# Tuning a minibinder against a PAS domain S-box protein

The starting design was a helical minibinder of 92 residues, modelled against a PAS domain S-box protein from Phycicoccus sp. All structures and binding effects described here were computed, not observed in experiments.

Target sequence, possibly one domain of the protein: MMPSEKPPFQDMLEAAAHAMVAVDRVGVIRFVNHPMELLFGYDRTELIGQPIELLVPVAVRQAHRELREGHATGVELRTMGSGLTLTGRQQDGTEFPVGISLSPVFDKDLSSVAVVRDLRASHD

Starting design: SLEKFLEAALKELKKLKKSGKASKKEILTVVQIFFALIAAANDDESLLAEFKTEEDFSKNFSYDNYEKYFKKKSDKEKKLAKEIFKIIKELL

This is the structural model for those sequences.
């Protein structure tokens, strides 16, 4: 089922070269762009509706959820802020280092947008 | 590519301006996403720290600070960035 109206920033997210994900107030994925699909090896229909913790290793999911929930209680963005380094988990189970830059958004359905960087590419 | 992203951002901002009905929060959401991606493209997260609240945007949004992120970009990308700055300033 497709949303009835797209947010004004969706075309920007789709055009971006960096992987982008948008989540709602309970941490459910609501939008991803094509680079995000490629980075994690999922089709967007497999990601939308899932908790963002799908994309991190099982061992760290509770810690990730707790940090995210602390942020959701009105703590400033800097507690989850830019420069955060995590381990990401692809659909095939491959784990890889990611950099996260998180920005709050003022939207009726979404709470934040994240830029996700593949830190393996730093060896370029 | 950065050029395609800048073109999409410019298009979205022009739509917001033309509609005349976008709320300040809707405008700030688009602006925050734009700056998050510019910061990521430059590996310089200091820009995000300056734009945490609505008041921070009006206080910290300067051409000099913004322009530095495009110093090494193509002429086309610089022109797009300049036009984007103009529209953001008109909307805020």
């Amino acid at each position: 089922m497709m949303p009835s109206e797209k947010p004004p920033f969706q075309d920007m997210l789709e055009a971006a070269a960096h992987a982008m994900v948008a989540v709602d107030r309970v941490g459910v994925i609501r939008f991803v762009n094509h680079p995000m699909e490629l980075l994690f090896g999922y089709d967007r229909t497999e990601l939308i509706g899932q908790p963002i913790e799908l994309l991190v290793p099982v061992a760290v999911r509770q810690a990730h959820r707790e940090l995210r929930e602390g942020h959701a209680t009105g703590v400033e963005l800097r507690t989850m802020g830019s420069g955060l380094t995590l381990t990401g988990r692809q659909q095939d189970g491959t784990e890889f280092p990611v950099g996260i830059s998180l920005s709050p958004v003022f939207d009726k359905d979404l709470s934040s947008v994240a830029v996700v960087r593949d830190l393996r590419a730093s060896h370029d | 590519s950065l050029e395609k992203f800048l073109e999409a951002a410019l298009k979205e901002l022009k739509k917001l301006k033309k509609s005349g009905k976008a709320s300040k929060k809707e405008i700030l959401t688009v602006v925050q996403i734009f700056f998050a991606l510019i910061a990521a493209a430059n590996d310089d997260e200091s820009l995000l720290a300056e734009f945490k609240t609505e008041e921070d945007f009006s206080k910290n949004f300067s051409y000099d600070n913004y322009e530095k992120y495009f110093k090494k970009k193509s002429d086309k990308e610089k022109k797009l960035a300049k036009e984007i700055f103009k529209i953001i300033k008109e909307l805020l």

The binder's first helix laid Phe5 and Ala9 against target Met12, and its Glu12 sat near the like-charged target Asp11. From the second helix, Thr29, Val30, Ile33 and Leu37 covered a largely nonpolar surface that included target Phe9, Met12, Met20 and Val105. In the third helix, Glu45 formed a salt bridge with target Arg117 and hydrogen bonds with target Ser82 and Ser101.

Each variant was built on, and compared with, the current lead, meaning the best design up to that point.

## A8R

Carrying A8R, the complex was predicted to be about as stable as with the starting design. Ala8, in the binder's first helix, had only grazed target Asp11, Met12 and Ala15. Arginine packed against all three and formed a salt bridge with Asp11. Exposed charge pairs compete with water, which may explain why the mutation earned no place in the lead.

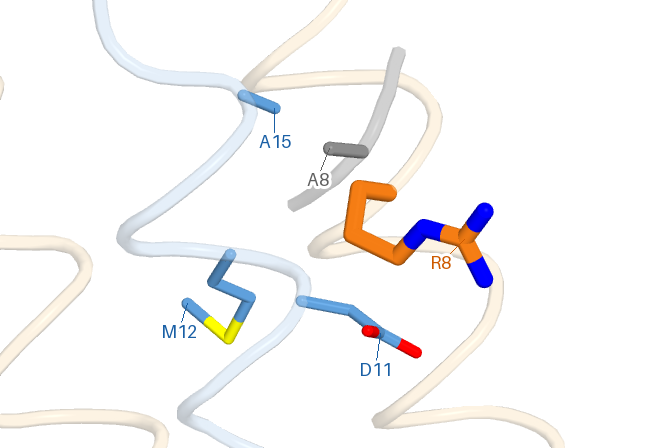
A8R beside target Asp11, Met12 and Ala15, with the old side chain gray, the new one orange and target residues blue. Throughout, dashed lines are the polar contacts of just the one model drawn; a bond that most other predictions lack is treated as absent in the text.

## K25D

With K25D, predicted binding improved. Both lysine and aspartate, in the binder's second helix, rested against target Phe106. Nearby, binder Thr29 and Gln32 gained hydrogen bonds to the target backbone, but these had also appeared with A8R, so the contacts did not clearly explain the gain. This variant became the current lead.

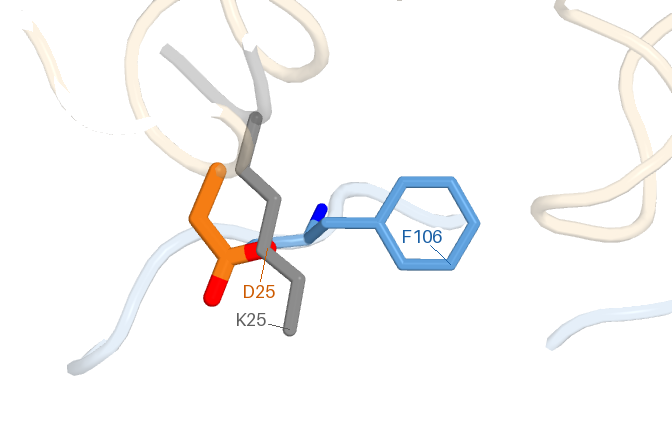
K25D next to target Phe106.

## F5K+E45L

For the F5K+E45L variant, the interface was predicted to bind far worse, and no reliable pose emerged. In the lead, binder Phe5 covered target Met12 and Ala16, while Glu45 hydrogen-bonded to target Ser101. Putting a charge on a nonpolar patch and removing a hydrogen-bond acceptor could each be costly, but their effects could not be separated.

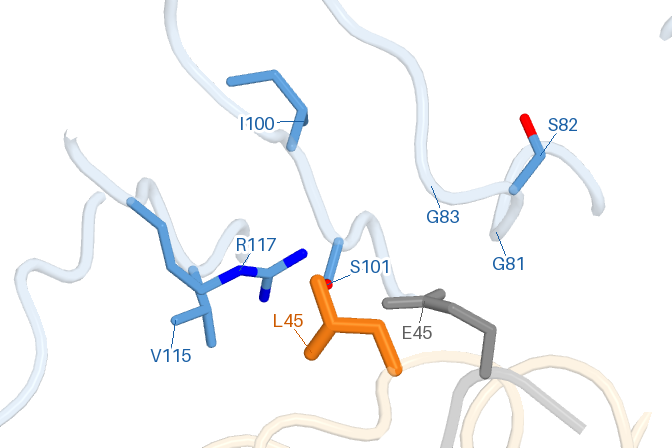
E45L, laid onto the earlier pose, with target Ser82, Ser101, Arg117 and their neighbors.

## L28Y

Given L28Y, the variant was expected to fall short of the current lead in binding. Tyrosine touched target Phe106 from the second helix, just as leucine had, so the larger ring found no additional partner. Binder Ala8 also slipped off target Asp11 and Met12, suggesting a small shift in the fit.

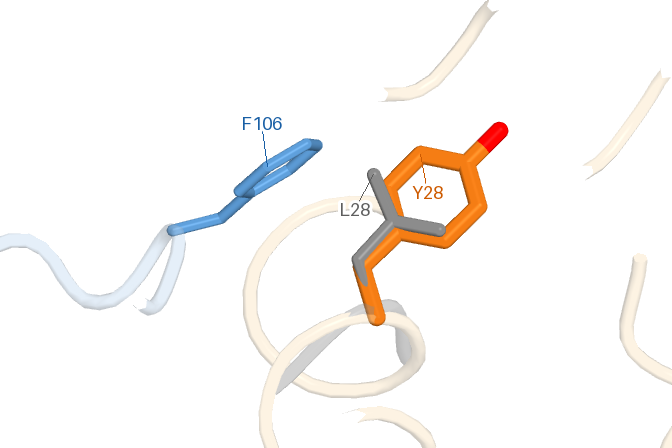
L28Y next to target Phe106.

## S1Y

S1Y was computed to have essentially no effect on binding. Serine at the binder's N-terminus brushed target Ala15 and Ala17, whereas tyrosine packed on Ala17. Chain ends tend to be mobile, so a contact there may be worth little. The lead stayed unchanged.

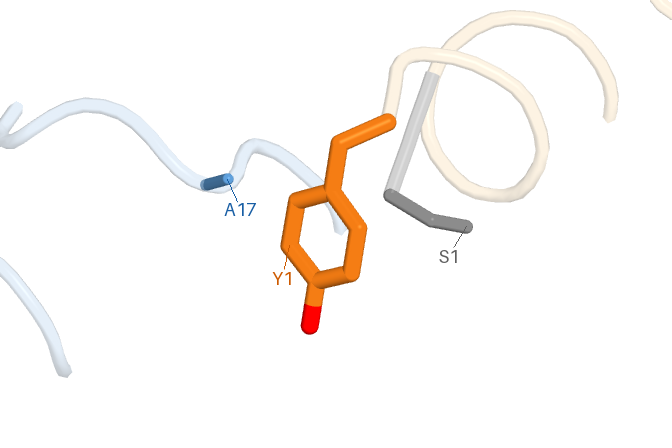
S1Y next to target Ala17.

## F5L+A8L

Carrying F5L+A8L, the modelled complex appeared less stable than that of the current lead. In the first helix, Leu5 still reached target Met12 but lost the contact phenylalanine had made with target Ala16. Binder Leu8 touched the same target residues as alanine, Asp11 and Met12. Reduced coverage at position 5 was a plausible cost, though either mutation could have been responsible.

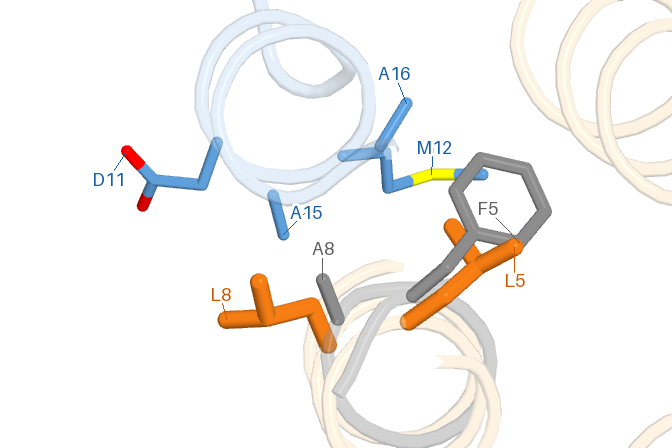
F5L+A8L with target Asp11, Met12, Ala15 and Ala16.

## F34W

Predicted binding suffered greatly with F34W. Phe34, in the binder's second helix, lay at the margin of target Met12, and tryptophan made no consistent contact with the target. Binder Ala8 also lost its packing on target Asp11 and Met12. The larger ring may have disturbed how the binder's own helices fitted together.

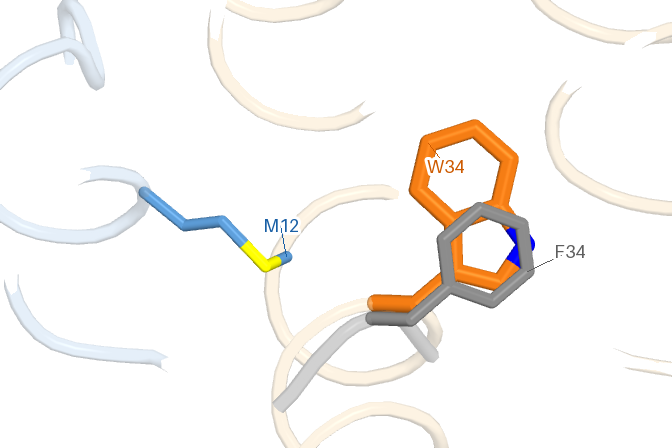
F34W near target Met12.

## T29R+Q32L

For T29R+Q32L, the predicted interface was far weaker, and the binder could not be placed with confidence. Its Thr29 had packed on target Phe9 and Val105 and hydrogen-bonded to the backbone of target Asp107. Its Gln32 had bonded to the backbone of target Pro104 and Phe106. Arginine may be too long for this spot, and a leucine side chain cannot form hydrogen bonds, but neither mutation was tested alone.

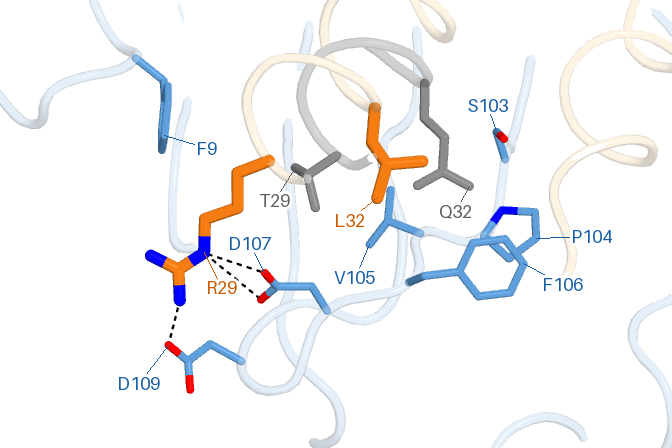
T29R+Q32L with target Phe9, Pro104, Val105, Phe106 and Asp107.

## S1V

Given S1V, the variant was expected to bind about as well as the current lead, which was kept. Valine only skimmed target Ala17, much as serine had. Together with S1Y, this suggested that the binder's first side chain mattered little.

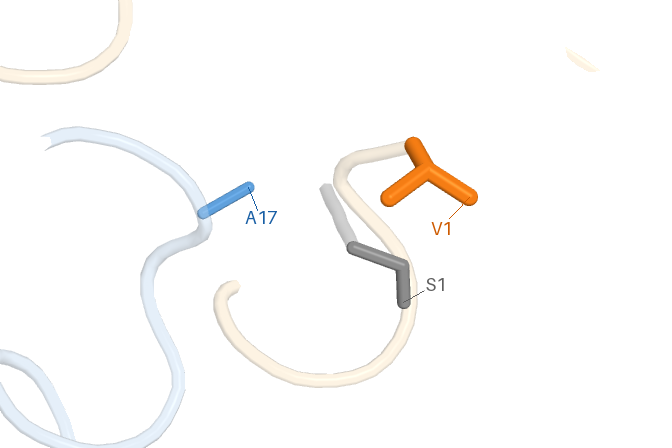
S1V near target Ala17.

## E12F

E12F was unfavorable for predicted binding. Phenylalanine in the first helix packed on target Pro8, as glutamate had. Meanwhile, binder Thr29 and Gln32 lost their hydrogen bonds to the backbone of target Asp107 and Pro104, respectively. The bulky ring may have nudged the neighboring helix out of place.

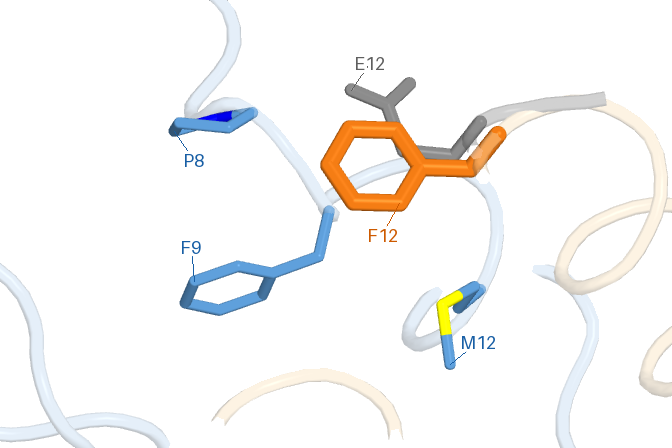
E12F with target Pro8, Phe9 and Met12.

## A8M

Carrying A8M, the complex was computed to be less stable than with the current lead. Alanine had packed on target Asp11 and Met12, while methionine lay against Asp11 and Ala15 instead. Unlike arginine, this long side chain offered no charge pairing that might offset the cost of accommodating it.

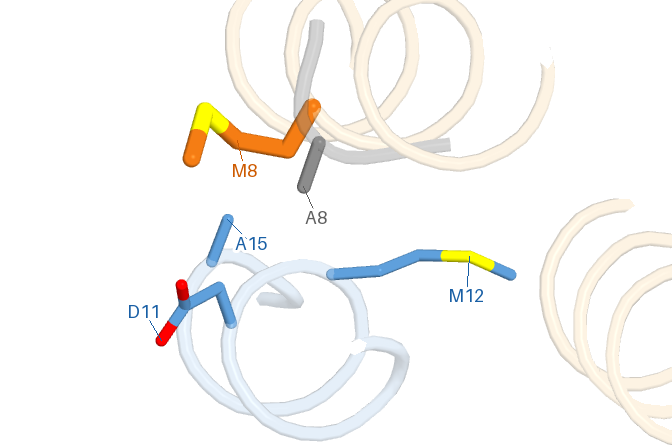
A8M with target Asp11, Met12 and Ala15.

## A9W+D25M

With A9W+D25M, predicted binding dropped sharply, and no dependable pose was found. Binder Ala9 had sat directly against target Met12, probably leaving little room for tryptophan. Methionine also replaced the previously favorable Asp25, beside target Phe106. Either change could have contributed.

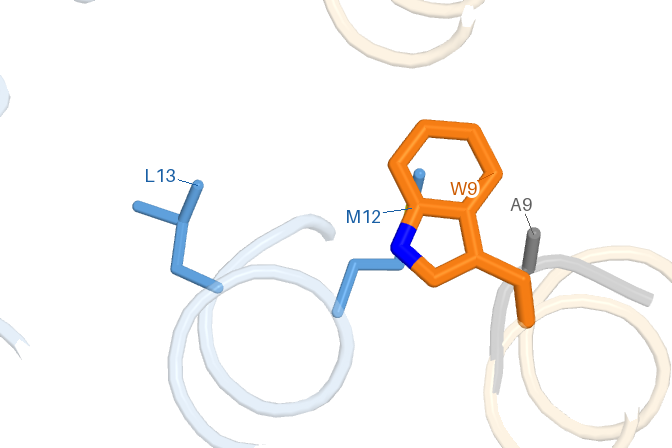
A9W, laid onto the earlier pose, with target Met12 and Leu13.

## A8G

The A8G variant was predicted to bind far worse. Without alanine's methyl group, the binder lost its packing on target Asp11 and retained only a faint touch on target Met12 and Ala15. Glycine also tends to destabilize helices, so the loss may have reflected both poorer packing and a looser first helix.

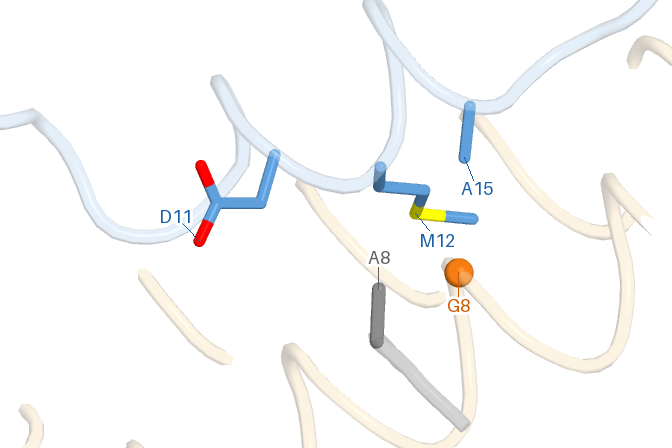
A8G with target Asp11, Met12 and Ala15.

## A41Y

Given A41Y, predicted binding roughly equalled that of the current lead. Ala41, in the binder's second helix, had scarcely reached target His18. Tyrosine packed on it and hydrogen-bonded to the backbone of target Ala17. Binder Leu37 lost its own contact with His18, however, so gains and losses may have cancelled. The mutation was not kept.

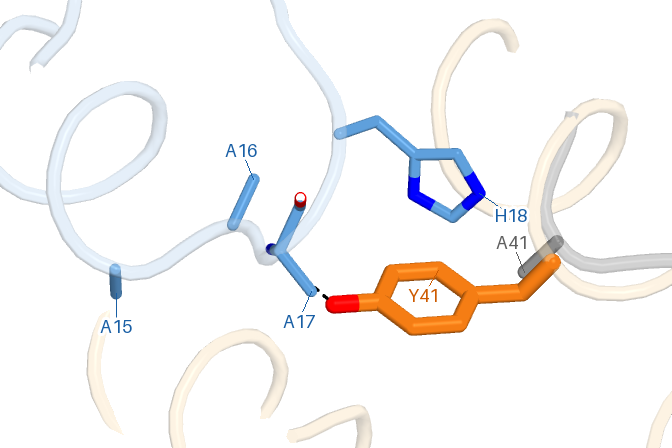
A41Y with target Ala15, Ala16, Ala17 and His18.

## E12A

E12A was favorable for predicted binding. Alanine kept the contact with target Pro8, and binder Leu16 now packed there too. The mutation removed a negative charge near target Asp11, but so had E12F, which suggested that small size was important for seating the first helix. The current lead now carried K25D+E12A.

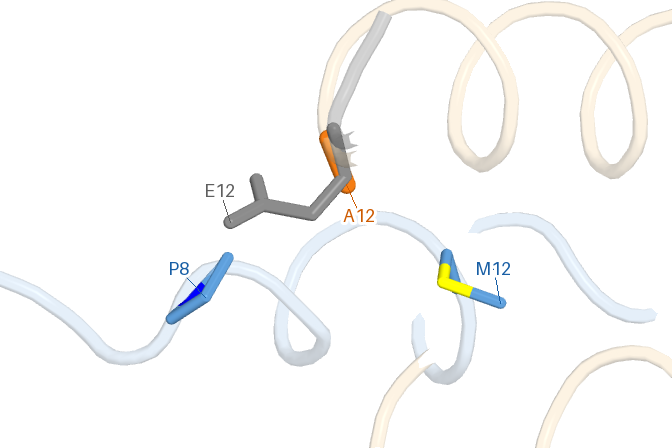
E12A with target Pro8 and Met12.

## V30I

Carrying V30I, the predicted complex appeared less stable than that of the current lead. Valine in the second helix packed on target Pro8 and Met12, and isoleucine added target Phe9. However, binder Gln32 lost its hydrogen bonds to the backbone of target Pro104 and Phe106. Even one extra carbon may have crowded an already snug site.

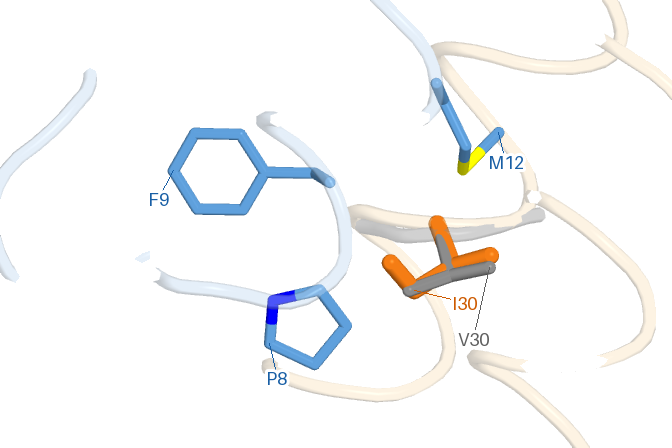
V30I with target Pro8, Phe9 and Met12.

## E45P+F57I

With E45P+F57I, predicted binding suffered. In the third helix, proline gave up glutamate's hydrogen bond to target Ser101 and rested on target Gly81 instead. In the fourth, isoleucine failed to maintain phenylalanine's contact with target Phe106. Both mutations removed an interaction, so neither could be singled out.

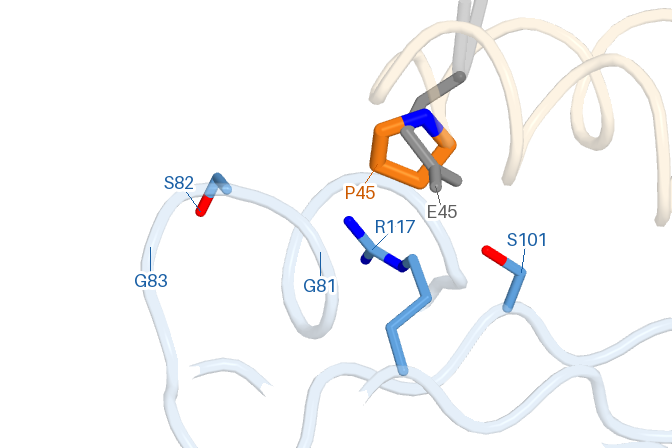
E45P with target Gly81, Ser82, Gly83, Ser101 and Arg117.

## A36L+L37E

For the A36L+L37E variant, the interface was predicted to bind better. In the second helix, Ala36 had hardly reached target Ser103 and Val115. Leucine packed on both, and on target Met80, Ser101 and Val113, apparently filling unused space. Binder Glu37 retained leucine's contacts with target Ala16 and His18, added Met20, and hydrogen-bonded to His18 and the Ala17 backbone.

Farther along the helix, binder Asp25 gained a salt bridge with target Arg78. Both mutations were carried forward, although their separate contributions remained unknown.

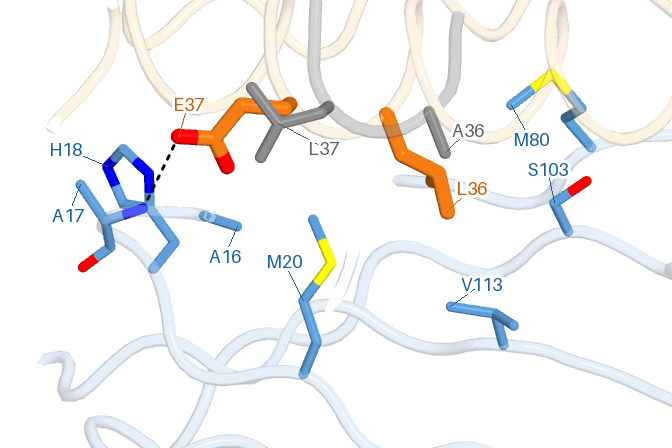
A36L+L37E with target Ala16, Ala17, His18, Met20, Met80, Ser103 and Val113.

## The final design

The best design combined E12A+K25D+A36L+L37E. It was predicted to bind far better than the starting design, with a confidently modelled interface.

Final sequence: SLEKFLEAALKALKKLKKSGKASKDEILTVVQIFFLEIAAANDDESLLAEFKTEEDFSKNFSYDNYEKYFKKKSDKEKKLAKEIFKIIKELL

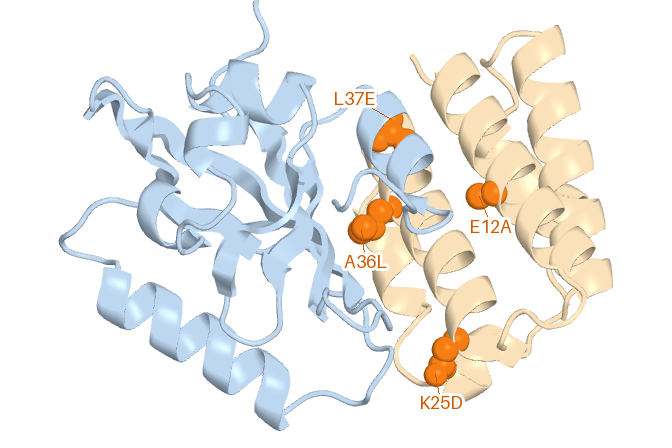
The whole final complex, with the target pale blue, the binder pale orange and side chains that differ from the start shown as orange spheres.

## What this target wants from a binder

The predictions favored a close, nonpolar fit around target Pro8, Phe9 and Met12, provided by binder Phe5, Ala9, Val30 and Ile33. Small side chains suited this region, with alanine preferred at binder position 12 and valine at 30. Position 8 accepted alanine or arginine, but not methionine or glycine. The place that appeared to welcome more bulk was position 36, where leucine, introduced together with Glu37, covered the target's strands.

Around this core, the favored design used polar side chains with specific partners. Binder Asp25 paired with target Arg78, Glu37 with His18, and Glu45 with Ser101 and Arg117. Binder Thr29 and Gln32 bonded to the target backbone between Pro104 and Phe106, while Phe57 packed on target Arg78 and Met80. Support for most of these residues came from the modelled contacts and from paired mutations, making their individual importance less certain.

The predictions argued against larger aromatic rings at binder positions 12, 28 and 34, and probably at 9, and against giving up the hydrogen-bonding side chains at 29, 32 and 45. Extra contacts at peripheral positions 1 and 41 brought no predicted benefit. Overall, they favored filling open space and matching polar groups while leaving the snug parts of the interface uncrowded.